# Reshaping a nanobody against a Vibrio AraC family regulator

The surface this nanobody covers is largely hydrophobic: a leucine-rich helix and a nearby stretch of loop and strand with exposed backbone. It belongs to an AraC family transcriptional regulator from Vibrio sp. EA2, possibly a single domain of that protein.

Target: SLTTVEMALPYPTDKRLIQICHLLQDQPASRQSIDEWGKRVGLTGRSVSRLFMNQTGMTFQKWRQRVRLLHALSLLLKPEPIAQVAYQCGYDSLSAFNQAFKLQFGCTASQLPLTLMQL

Starting nanobody: QVQLQESGGGLVQAGGSLRLSCKASGIIFSTYHMTWYRQAPGKERELVALIDDESRTRTVDSVKGRFTISRDNVQNTVYLEMNNLKPEDTAVYYCNAINVRTGSSYWGQGTQVTVSS

Computed backbone of the complex, before any changes:
């Protein structure tokens, strides 16, 4: 049998960090820095980083990357240009998006042409 | 308990065909994206083909025109039809299910495909 491992989003226990997680999932394209997210909940970016790692086992940046890549999967198979998908997922360039996508999935999104159905 | 069960692997000569199946249980299948990956000895696992919950598909360039992913939401099964097989296609093939809203994902145990010259 199988278990869920590679795309899981472990949640922190601190209510302030939980608020940040909900906002990240609601706004996957947001480009706010860790300092800006911390400010919203009364923490420094350093504190967010430390507490997030301690409570989730994952860096804030990796957690956000997973949120963005899950959002990418929800958009990817619609007939939209991949550059637009990258932008909607918070990436500043198609190159950065493809690199992140390749690390997670083993090929770039650009290497996966849409298979158009004639029916 | 979630289970993904792959079948259809085996030994085939170059130019031949195989159809892989992956039957899912313990999930609401129609809400999952389904993906085939492969891993050759000494290589990283790579994505081969992807099908979303609405049966839209993408297929990696190296197998485009040769491999077709499809799904049957009544039988809770995803397929990979592999044609004109080449020795380079030799790998363990893995089925993956992921719910893009929750991040829940599951892997099959893999099925070996061996393509001889």
């Amino acid at each position: 049998s199988l278990t869920t491992v590679e795309m899981a989003l472990p949640y922190p226990t601190d209510k302030r960090l939980i608020q940040i997680c909900h906002l990240l999932q609601d706004q996957p394209a947001s480009r706010q820095s860790i300092d800006e997210w911390g400010k919203r909940v009364g923490l420094t970016g350093r504190s967010v980083s430390r507490l997030f790692m301690n409570q989730t086992g994952m860096t804030f940046q990796k957690w956000r990357q997973r949120v963005r890549l899950l959002h990418a999967l929800s958009l990817l198979l619609k007939p939209e240009p991949i550059a637009q998908v990258a932008y909607q997922c918070g990436y500043d360039s198609l190159s950065a998006f493809n690199q992140a996508f390749k690390l997670q999935f083993g090929c770039t999104a650009s290497q996966l042409p849409l298979t158009l159905m004639q029916l | 308990q979630v289970q993904l069960q792959e079948s259809g692997g085996g030994l085939v000569q170059a130019g031949g065909s195989l159809r892989l199946s992956c039957k899912a249980s313990g999930i609401i299948f129609s809400t999952y994206h389904m993906t085939w990956y492969r891993q050759a000895p000494g290589k990283e696992r790579e994505l081969v083909a992807l099908i979303d919950d609405e049966s839209r598909t993408r297929t990696v360039d190296s197998v485009k025109g040769r491999f077709t992913i499809s799904r049957d939401n009544v039988q809770n099964t995803v397929y990979l039809e592999m044609n004109n097989l080449k020795p380079e296609d030799t790998a363990v093939y893995y089925c993956n299910a992921i719910n893009v809203r929750t991040g829940s994902s599951y892997w099959g145990q893999g099925t070996q495909v061996t393509v001889s010259s």

All structures and binding effects here come from computation, not experiment. Residues are numbered sequentially along each chain, without an antibody numbering scheme. Every swap is in the binder, and each design is compared with its parent, the best design so far.

## Design 1

Problem. Binder Asp52 rests on target Leu77, and Gly103 grazes target Met7, Ala8 and Leu70. Binder Arg58 hydrogen-bonds to the backbone of target Leu76 and Leu112 and packs against both, plus Leu77, Pro113 and Leu114. What does p.Asp52His + p.Arg58Asn + p.Gly103Phe do?

Solution. It is predicted to destabilize the complex severely, leaving no reliable pose. Asparagine probably cannot match arginine's reach, though any of the swaps could contribute.

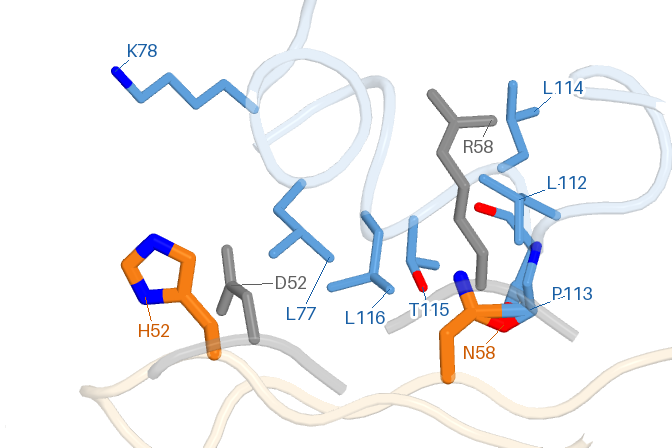
Binder p.Arg58Asn and p.Asp52His near target Leu77 and Leu112 to Leu116, with old side chains gray, new ones orange and target residues blue. Here and below, any dashes link polar atoms that lie close in one sampled model; the description keeps to bonds found in a majority of the models.

## Design 2

Problem. Binder Arg58 both packs and hydrogen-bonds, while Tyr106 has no lasting target contact. How does p.Arg58Leu + p.Tyr106Trp fare?

Solution. Predicted affinity falls sharply, and the binder's placement becomes uncertain. Leucine suits nonpolar surroundings but has no side-chain donors for the target's backbone carbonyls, a plausible cost.

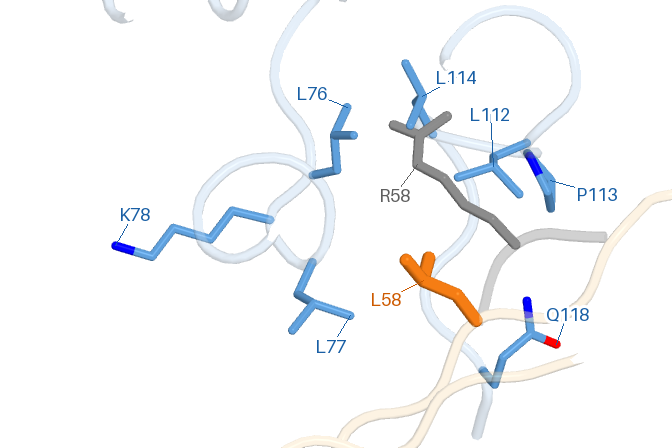
Binder p.Arg58Leu beside target Leu76, Leu77 and Leu112 to Leu114.

## Design 3

Problem. Binder Leu50 lies against target Leu77, and Tyr106 has no regular partner. What follows from p.Leu50Thr + p.Tyr106Gly?

Solution. The design ranks far lower, with no dependable pose. Shorter, more polar threonine may cover Leu77 poorly, and glycine may loosen the binder's CDR3 loop.

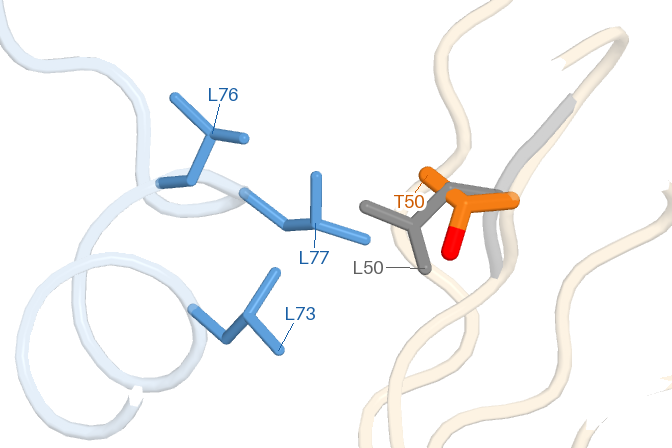
Binder p.Leu50Thr overlaid on the parent's pose, near target Leu73, Leu76 and Leu77.

## Design 4

Problem. Binder Asp52 contacts target Leu77, Ser105 brushes target Met7, and Tyr106 holds no steady contact. Predict the effect of p.Asp52Glu + p.Ser105Arg + p.Tyr106Leu.

Solution. The set is predicted to be very damaging, and no clear arrangement emerges. The modest original contacts do not explain so large a loss.

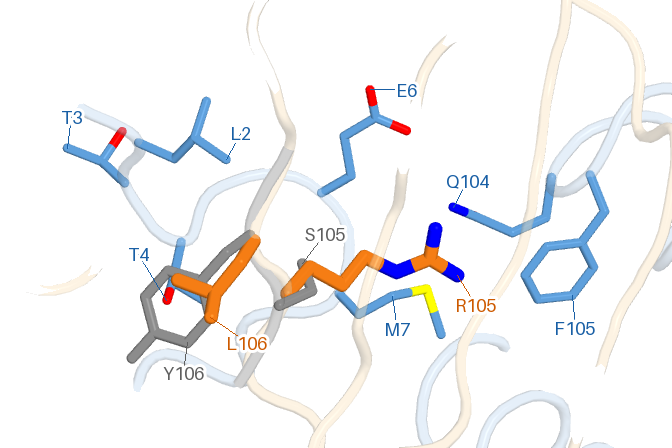
Binder p.Ser105Arg and p.Tyr106Leu overlaid on the parent's pose, near target Leu2, Met7 and Phe105.

## Design 5

Problem. Binder Leu50 meets target Leu77, while Ser105 skims target Met7. Where does p.Leu50Val + p.Ser105Val rank?

Solution. Far lower, and without a trustworthy pose. Valine, like threonine, is short and branches near the backbone, so position 50 may need length as well as hydrophobicity.

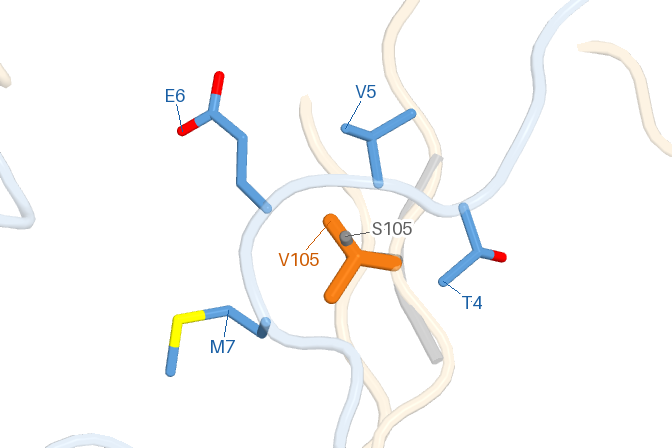
Binder p.Ser105Val overlaid on the parent's pose, beside target Thr4 to Met7.

## Design 6

Problem. Binder Thr57 pairs backbones with target Thr115 and makes a further hydrogen bond to it. Binder Tyr106 has no consistent contact. What happens with p.Thr57Val + p.Tyr106Ile?

Solution. Predicted affinity drops steeply, and the pose is unresolved. Valine keeps threonine's shape but lacks its hydroxyl. However, every design replacing Tyr106 has also lost its pose, so that tyrosine may support the binder's own structure.

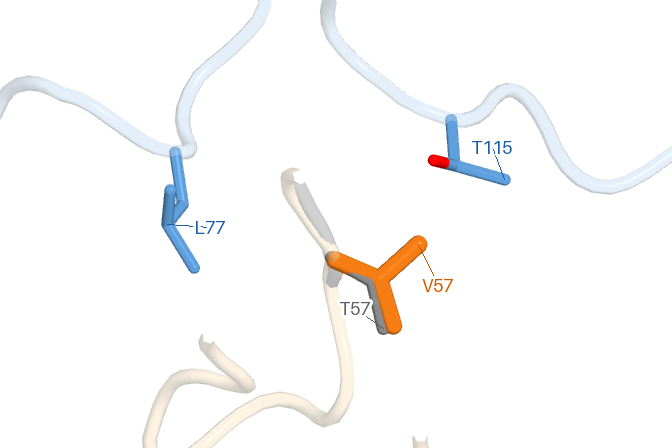
Binder p.Thr57Val overlaid on the parent's pose, near target Leu77 and Thr115.

## Design 7

Problem. Binder His33 only grazes target Leu73 and Ser74, Val100 packs against both, and Leu50 touches target Leu77. What does p.His33Phe + p.Leu50Met + p.Val100Leu do?

Solution. It is predicted to stabilize the complex greatly and becomes the parent. Phe33 settles on target Leu73 and Leu77, Met50 reaches Leu76, Leu77 and Leu112, and Leu100 keeps valine's partners. Fuller nonpolar coverage of the helix probably outweighs binder Leu47 losing its hold on target Phe105. No single swap can claim the gain.

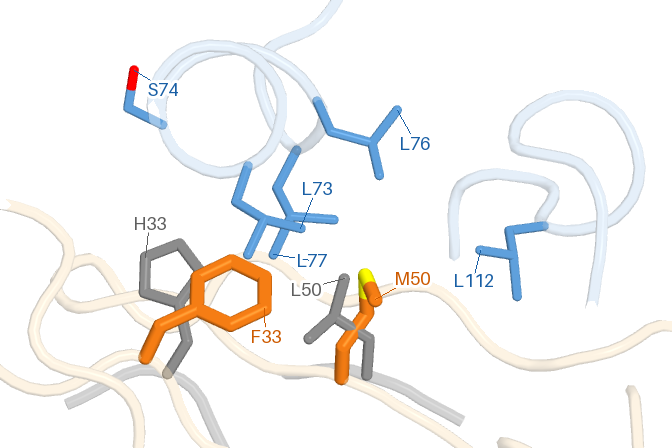
Binder p.Leu50Met and p.His33Phe against target Leu73, Ser74, Leu76, Leu77 and Leu112.

## Design 8

Problem. Binder Arg58 retains its contacts around target Leu76 and Leu112, and Gly103 now shares a backbone hydrogen bond with target Ala8. How does p.Arg58Lys + p.Gly103Arg compare?

Solution. It ranks much lower, with no convincing pose. Lysine preserves the charge but not arginine's flat array of donors, and a side chain at 103 may disturb the backbone pairing.

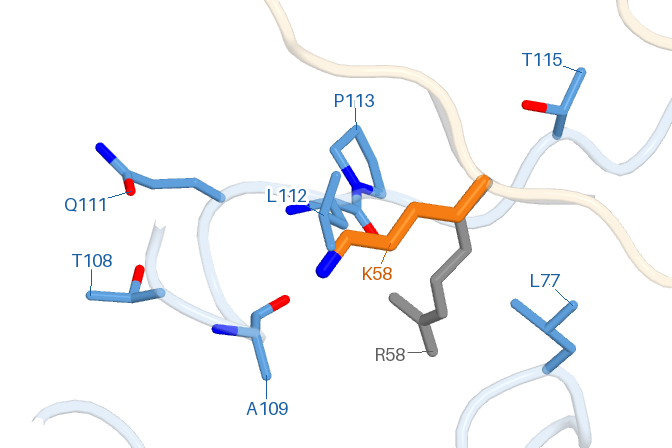
Binder p.Arg58Lys overlaid on the parent's pose, near target Leu77, Leu112 and Pro113.

## Design 9

Problem. Binder Ser55 has no stable contact, Arg101 bonds through its backbone to target Gln25, and Ser104 brushes target Ala8. What comes of p.Ser55Glu + p.Arg101Gln + p.Ser104Tyr?

Solution. The swaps are predicted to be tolerated, ranking about level with the parent, which stays. Glu55 finds no partner, Gln101 keeps the bond, and Tyr104 leans on target Ala8. A backbone bond plausibly survives because it needs no particular side chain.

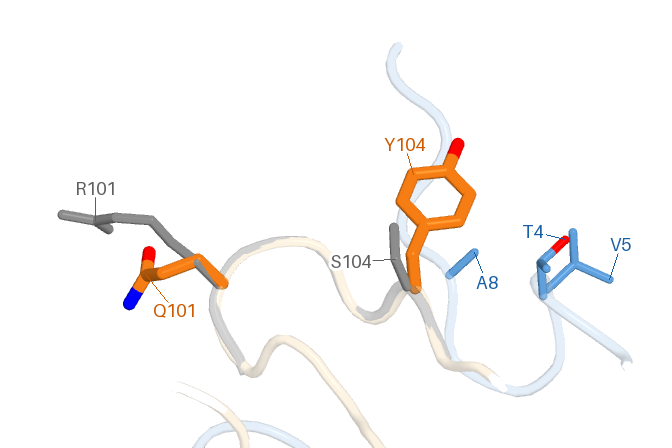
Binder p.Arg101Gln and p.Ser104Tyr, with target Thr4, Val5 and Ala8.

## Design 10

Problem. Binder Arg56 lies on target Leu77 and Lys78, Arg58 bridges target Leu76 and Leu112, and Ser105 skims target Val5 to Met7. Predict the effect of p.Arg56Gln + p.Arg58Ser + p.Ser105Pro.

Solution. Predicted affinity falls. The binder shifts, Gln56 keeps only Leu77, and Pro105 meets target Met7 and Ala8. Ser58 bonds to the backbone of target Leu112 and Pro113 but loses all of arginine's packing, suggesting that hydrogen bonds alone are insufficient here.

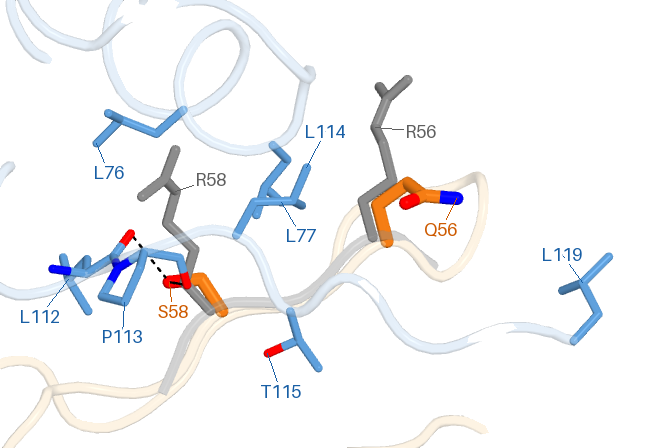
Binder p.Arg58Ser and p.Arg56Gln near target Leu76, Leu77 and Leu112 to Thr115.

## Design 11

Problem. Binder Phe33 covers target Leu73 and Leu77, while Ile98 lightly touches target Leu70 and Leu73. What does p.Phe33Glu + p.Ile98Leu do?

Solution. The pair is predicted to be highly damaging and yields no reliable pose. Glutamate is the likelier cause, since it puts a charge against leucines that cannot compensate for its lost water.

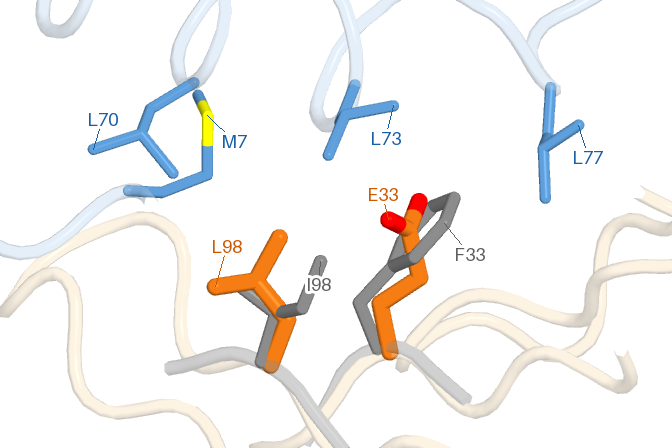
Binder p.Ile98Leu and p.Phe33Glu overlaid on the parent's pose, by target Met7, Leu70, Leu73 and Leu77.

## Design 12

Problem. Binder Arg56 contacts target Leu77 and Lys78, and Ser105 grazes target Val5 to Met7. How does p.Arg56Ile + p.Ser105Asp fare?

Solution. It ranks far lower. Ile56 retains only Leu77, Asp105 makes glancing contacts, and binder Met50 and Arg58 both come off target Leu77. Thinner coverage of that leucine may be responsible, as may an acid near target Glu6.

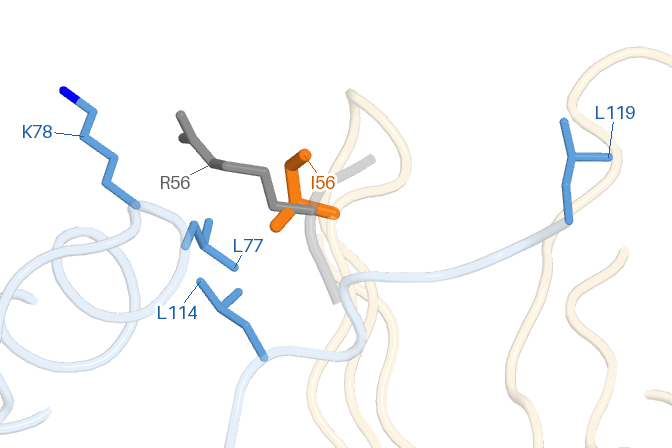
Binder p.Arg56Ile near target Leu77, Lys78 and Leu114.

## Design 13

Problem. Binder Leu100 sits on target Leu73 and Ser74, and Gly103 pairs with the backbone of target Ala8. What follows from p.Leu100Arg + p.Gly103Arg?

Solution. Predicted affinity plunges, and no dependable pose remains. Two bulky, charged side chains probably fit poorly against this mostly nonpolar patch.

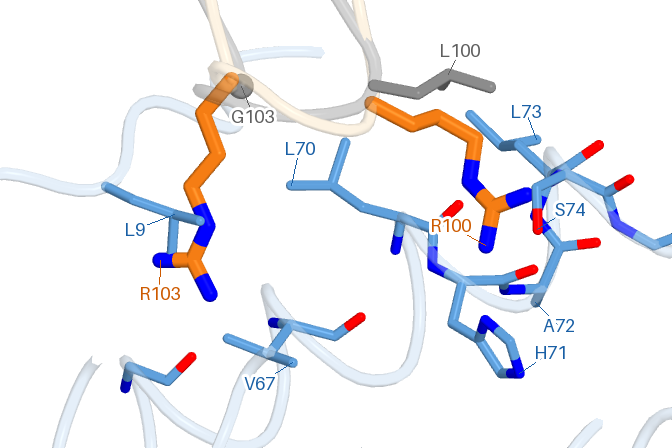
Binder p.Leu100Arg and p.Gly103Arg overlaid on the parent's pose, near target Leu9, Leu70, Leu73 and Ser74.

## Design 14

Problem. Binder Phe33 spans target Leu73 and Leu77, while Gly103 bonds to target Ala8. Where does p.Phe33Val + p.Gly103Phe rank?

Solution. Much lower. Phe103 packs against target Leu9, Gln25, Val67 and Leu70, but the Ala8 bond disappears, Val33 misses Leu73, and the binder shifts. The new packing apparently cannot repay those losses.

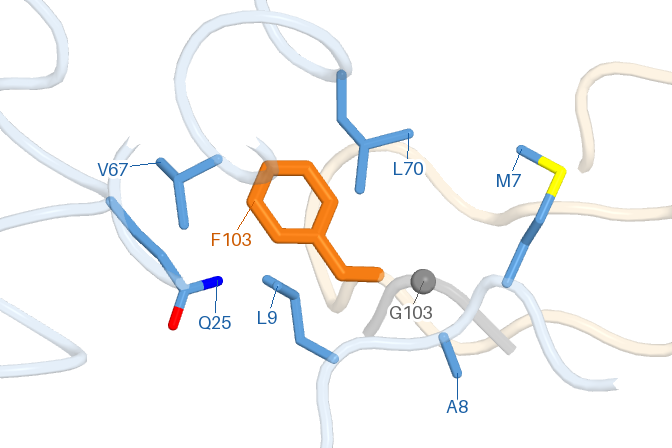
Binder p.Gly103Phe among target Ala8, Leu9, Gln25, Val67 and Leu70.

## Design 15

Problem. Binder Arg58 bonds to target Leu76 and Leu112, Leu100 contacts target Leu73 and Ser74, and Ser105 brushes target Val5 to Met7. What does p.Arg58Met + p.Leu100Tyr + p.Ser105Gly do?

Solution. It is predicted to destabilize the complex strongly, leaving the pose uncertain. Methionine offers length without hydrogen-bond donors, and tyrosine may crowd the helix.

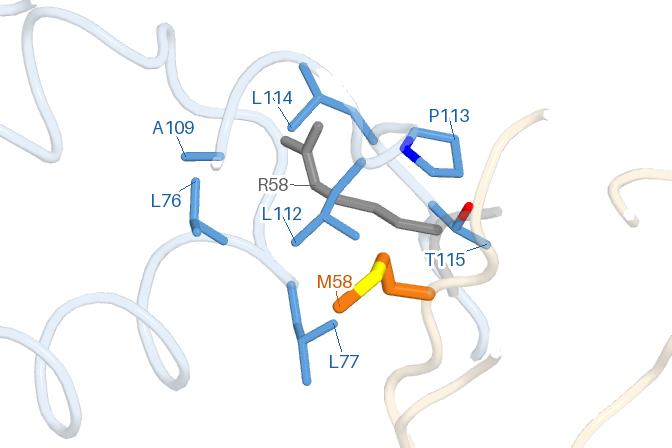
Binder p.Arg58Met beside target Leu76, Leu77 and Leu112 to Leu114.

## Design 16

Problem. Binder Met50 reaches target Leu76, Leu77 and Leu112, and Asp52 touches Leu77. Predict the effect of p.Met50Tyr + p.Asp52Trp.

Solution. Predicted affinity falls a long way. Tyr50 trades methionine's partners for packing and a hydrogen bond at target Leu73. Trp52 contacts Leu77, while binder Arg58 loses it. Two rigid rings may be too bulky here.

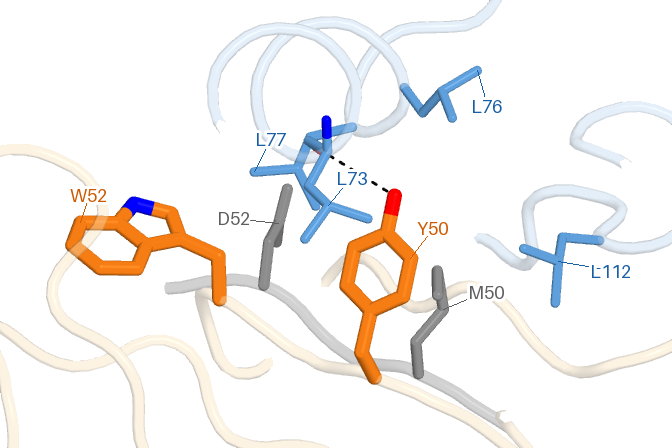
Binder p.Met50Tyr and p.Asp52Trp against target Leu73, Leu76, Leu77 and Leu112.

## Design 17

Problem. Binder Arg56 rests on target Leu77 and Lys78, and Ser104 skims target Ala8. How does p.Arg56Tyr + p.Ser104Tyr compare?

Solution. It is predicted to be advantageous and becomes the parent. Tyr56 packs against target Leu77, Pro79, Leu114 and Leu116, and Tyr104 against Ala8. The broad ring at 56 seems to span a nonpolar patch that glutamine and isoleucine did not. It is the likelier contributor, since Tyr104 also appeared in the neutral design 9, but neither swap is tested alone.

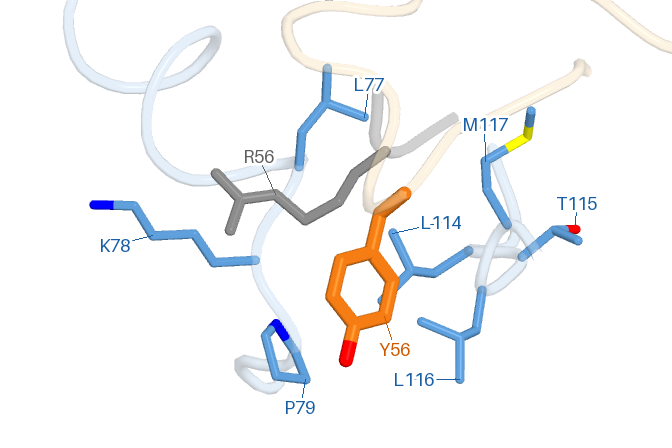
Binder p.Arg56Tyr among target Leu77, Pro79, Leu114 and Leu116.

## Design 18

Problem. Binder Asp52 touches target Leu77, and Ile98 now packs against target Met7 and Leu70. What comes of p.Asp52Leu + p.Ile98Leu?

Solution. Predicted affinity rises, and both swaps are kept. Leu52 only grazes target Ser74 and Leu77, Leu98 retains just Leu70, and binder Lys64 gains target Pro113. These contacts do not readily explain the gain, though removing a charge beside Leu77 may help.

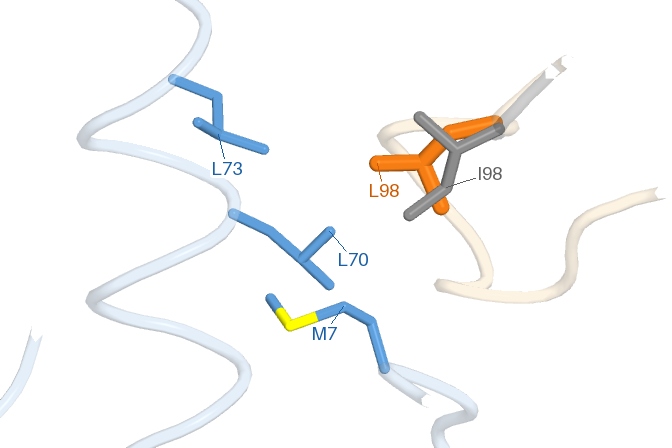
Binder p.Ile98Leu near target Met7, Leu70 and Leu73.

## What this target wants

Design 18 is the best overall and ranks far higher than the start, with a confidently predicted interface. It carries p.His33Phe + p.Leu50Met + p.Asp52Leu + p.Arg56Tyr + p.Ile98Leu + p.Val100Leu + p.Ser104Tyr.

Final nanobody: QVQLQESGGGLVQAGGSLRLSCKASGIIFSTYFMTWYRQAPGKERELVAMILDESYTRTVDSVKGRFTISRDNVQNTVYLEMNNLKPEDTAVYYCNALNLRTGYSYWGQGTQVTVSS

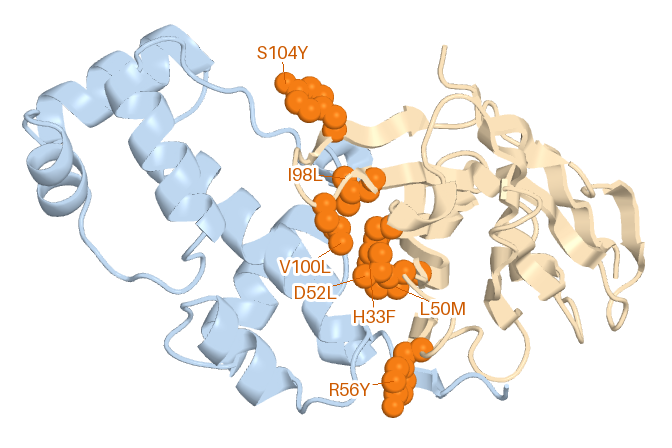
The final complex, with the target pale blue, the binder pale orange and side chains that differ from the start as orange spheres.

The predictions favor nonpolar coverage of target Leu70, Leu73 and Leu77. In the binder, that means an aromatic ring at 33, flexible methionine at 50, and leucines at 52, 98 and 100. Tyrosine at 56 extends the coverage to target Pro79, Leu114 and Leu116.

They also favor preserving the hydrogen bonds. Binder Arg58 combines packing with bonds to the backbone of target Leu76 and Leu112, and every design replacing it ranks lower. Binder Thr57, Thr59 and Asp61 pair backbones with target Thr115, Pro113 and Gln111, while Gly103 pairs with target Ala8.

Because swaps always come in groups, the warnings are inferences. The predictions argue against charge at binder positions 33 and 100, short branched residues at 50, paired rings at 50 and 52, bulk at 103, and replacing Tyr106 merely because it makes no steady contact.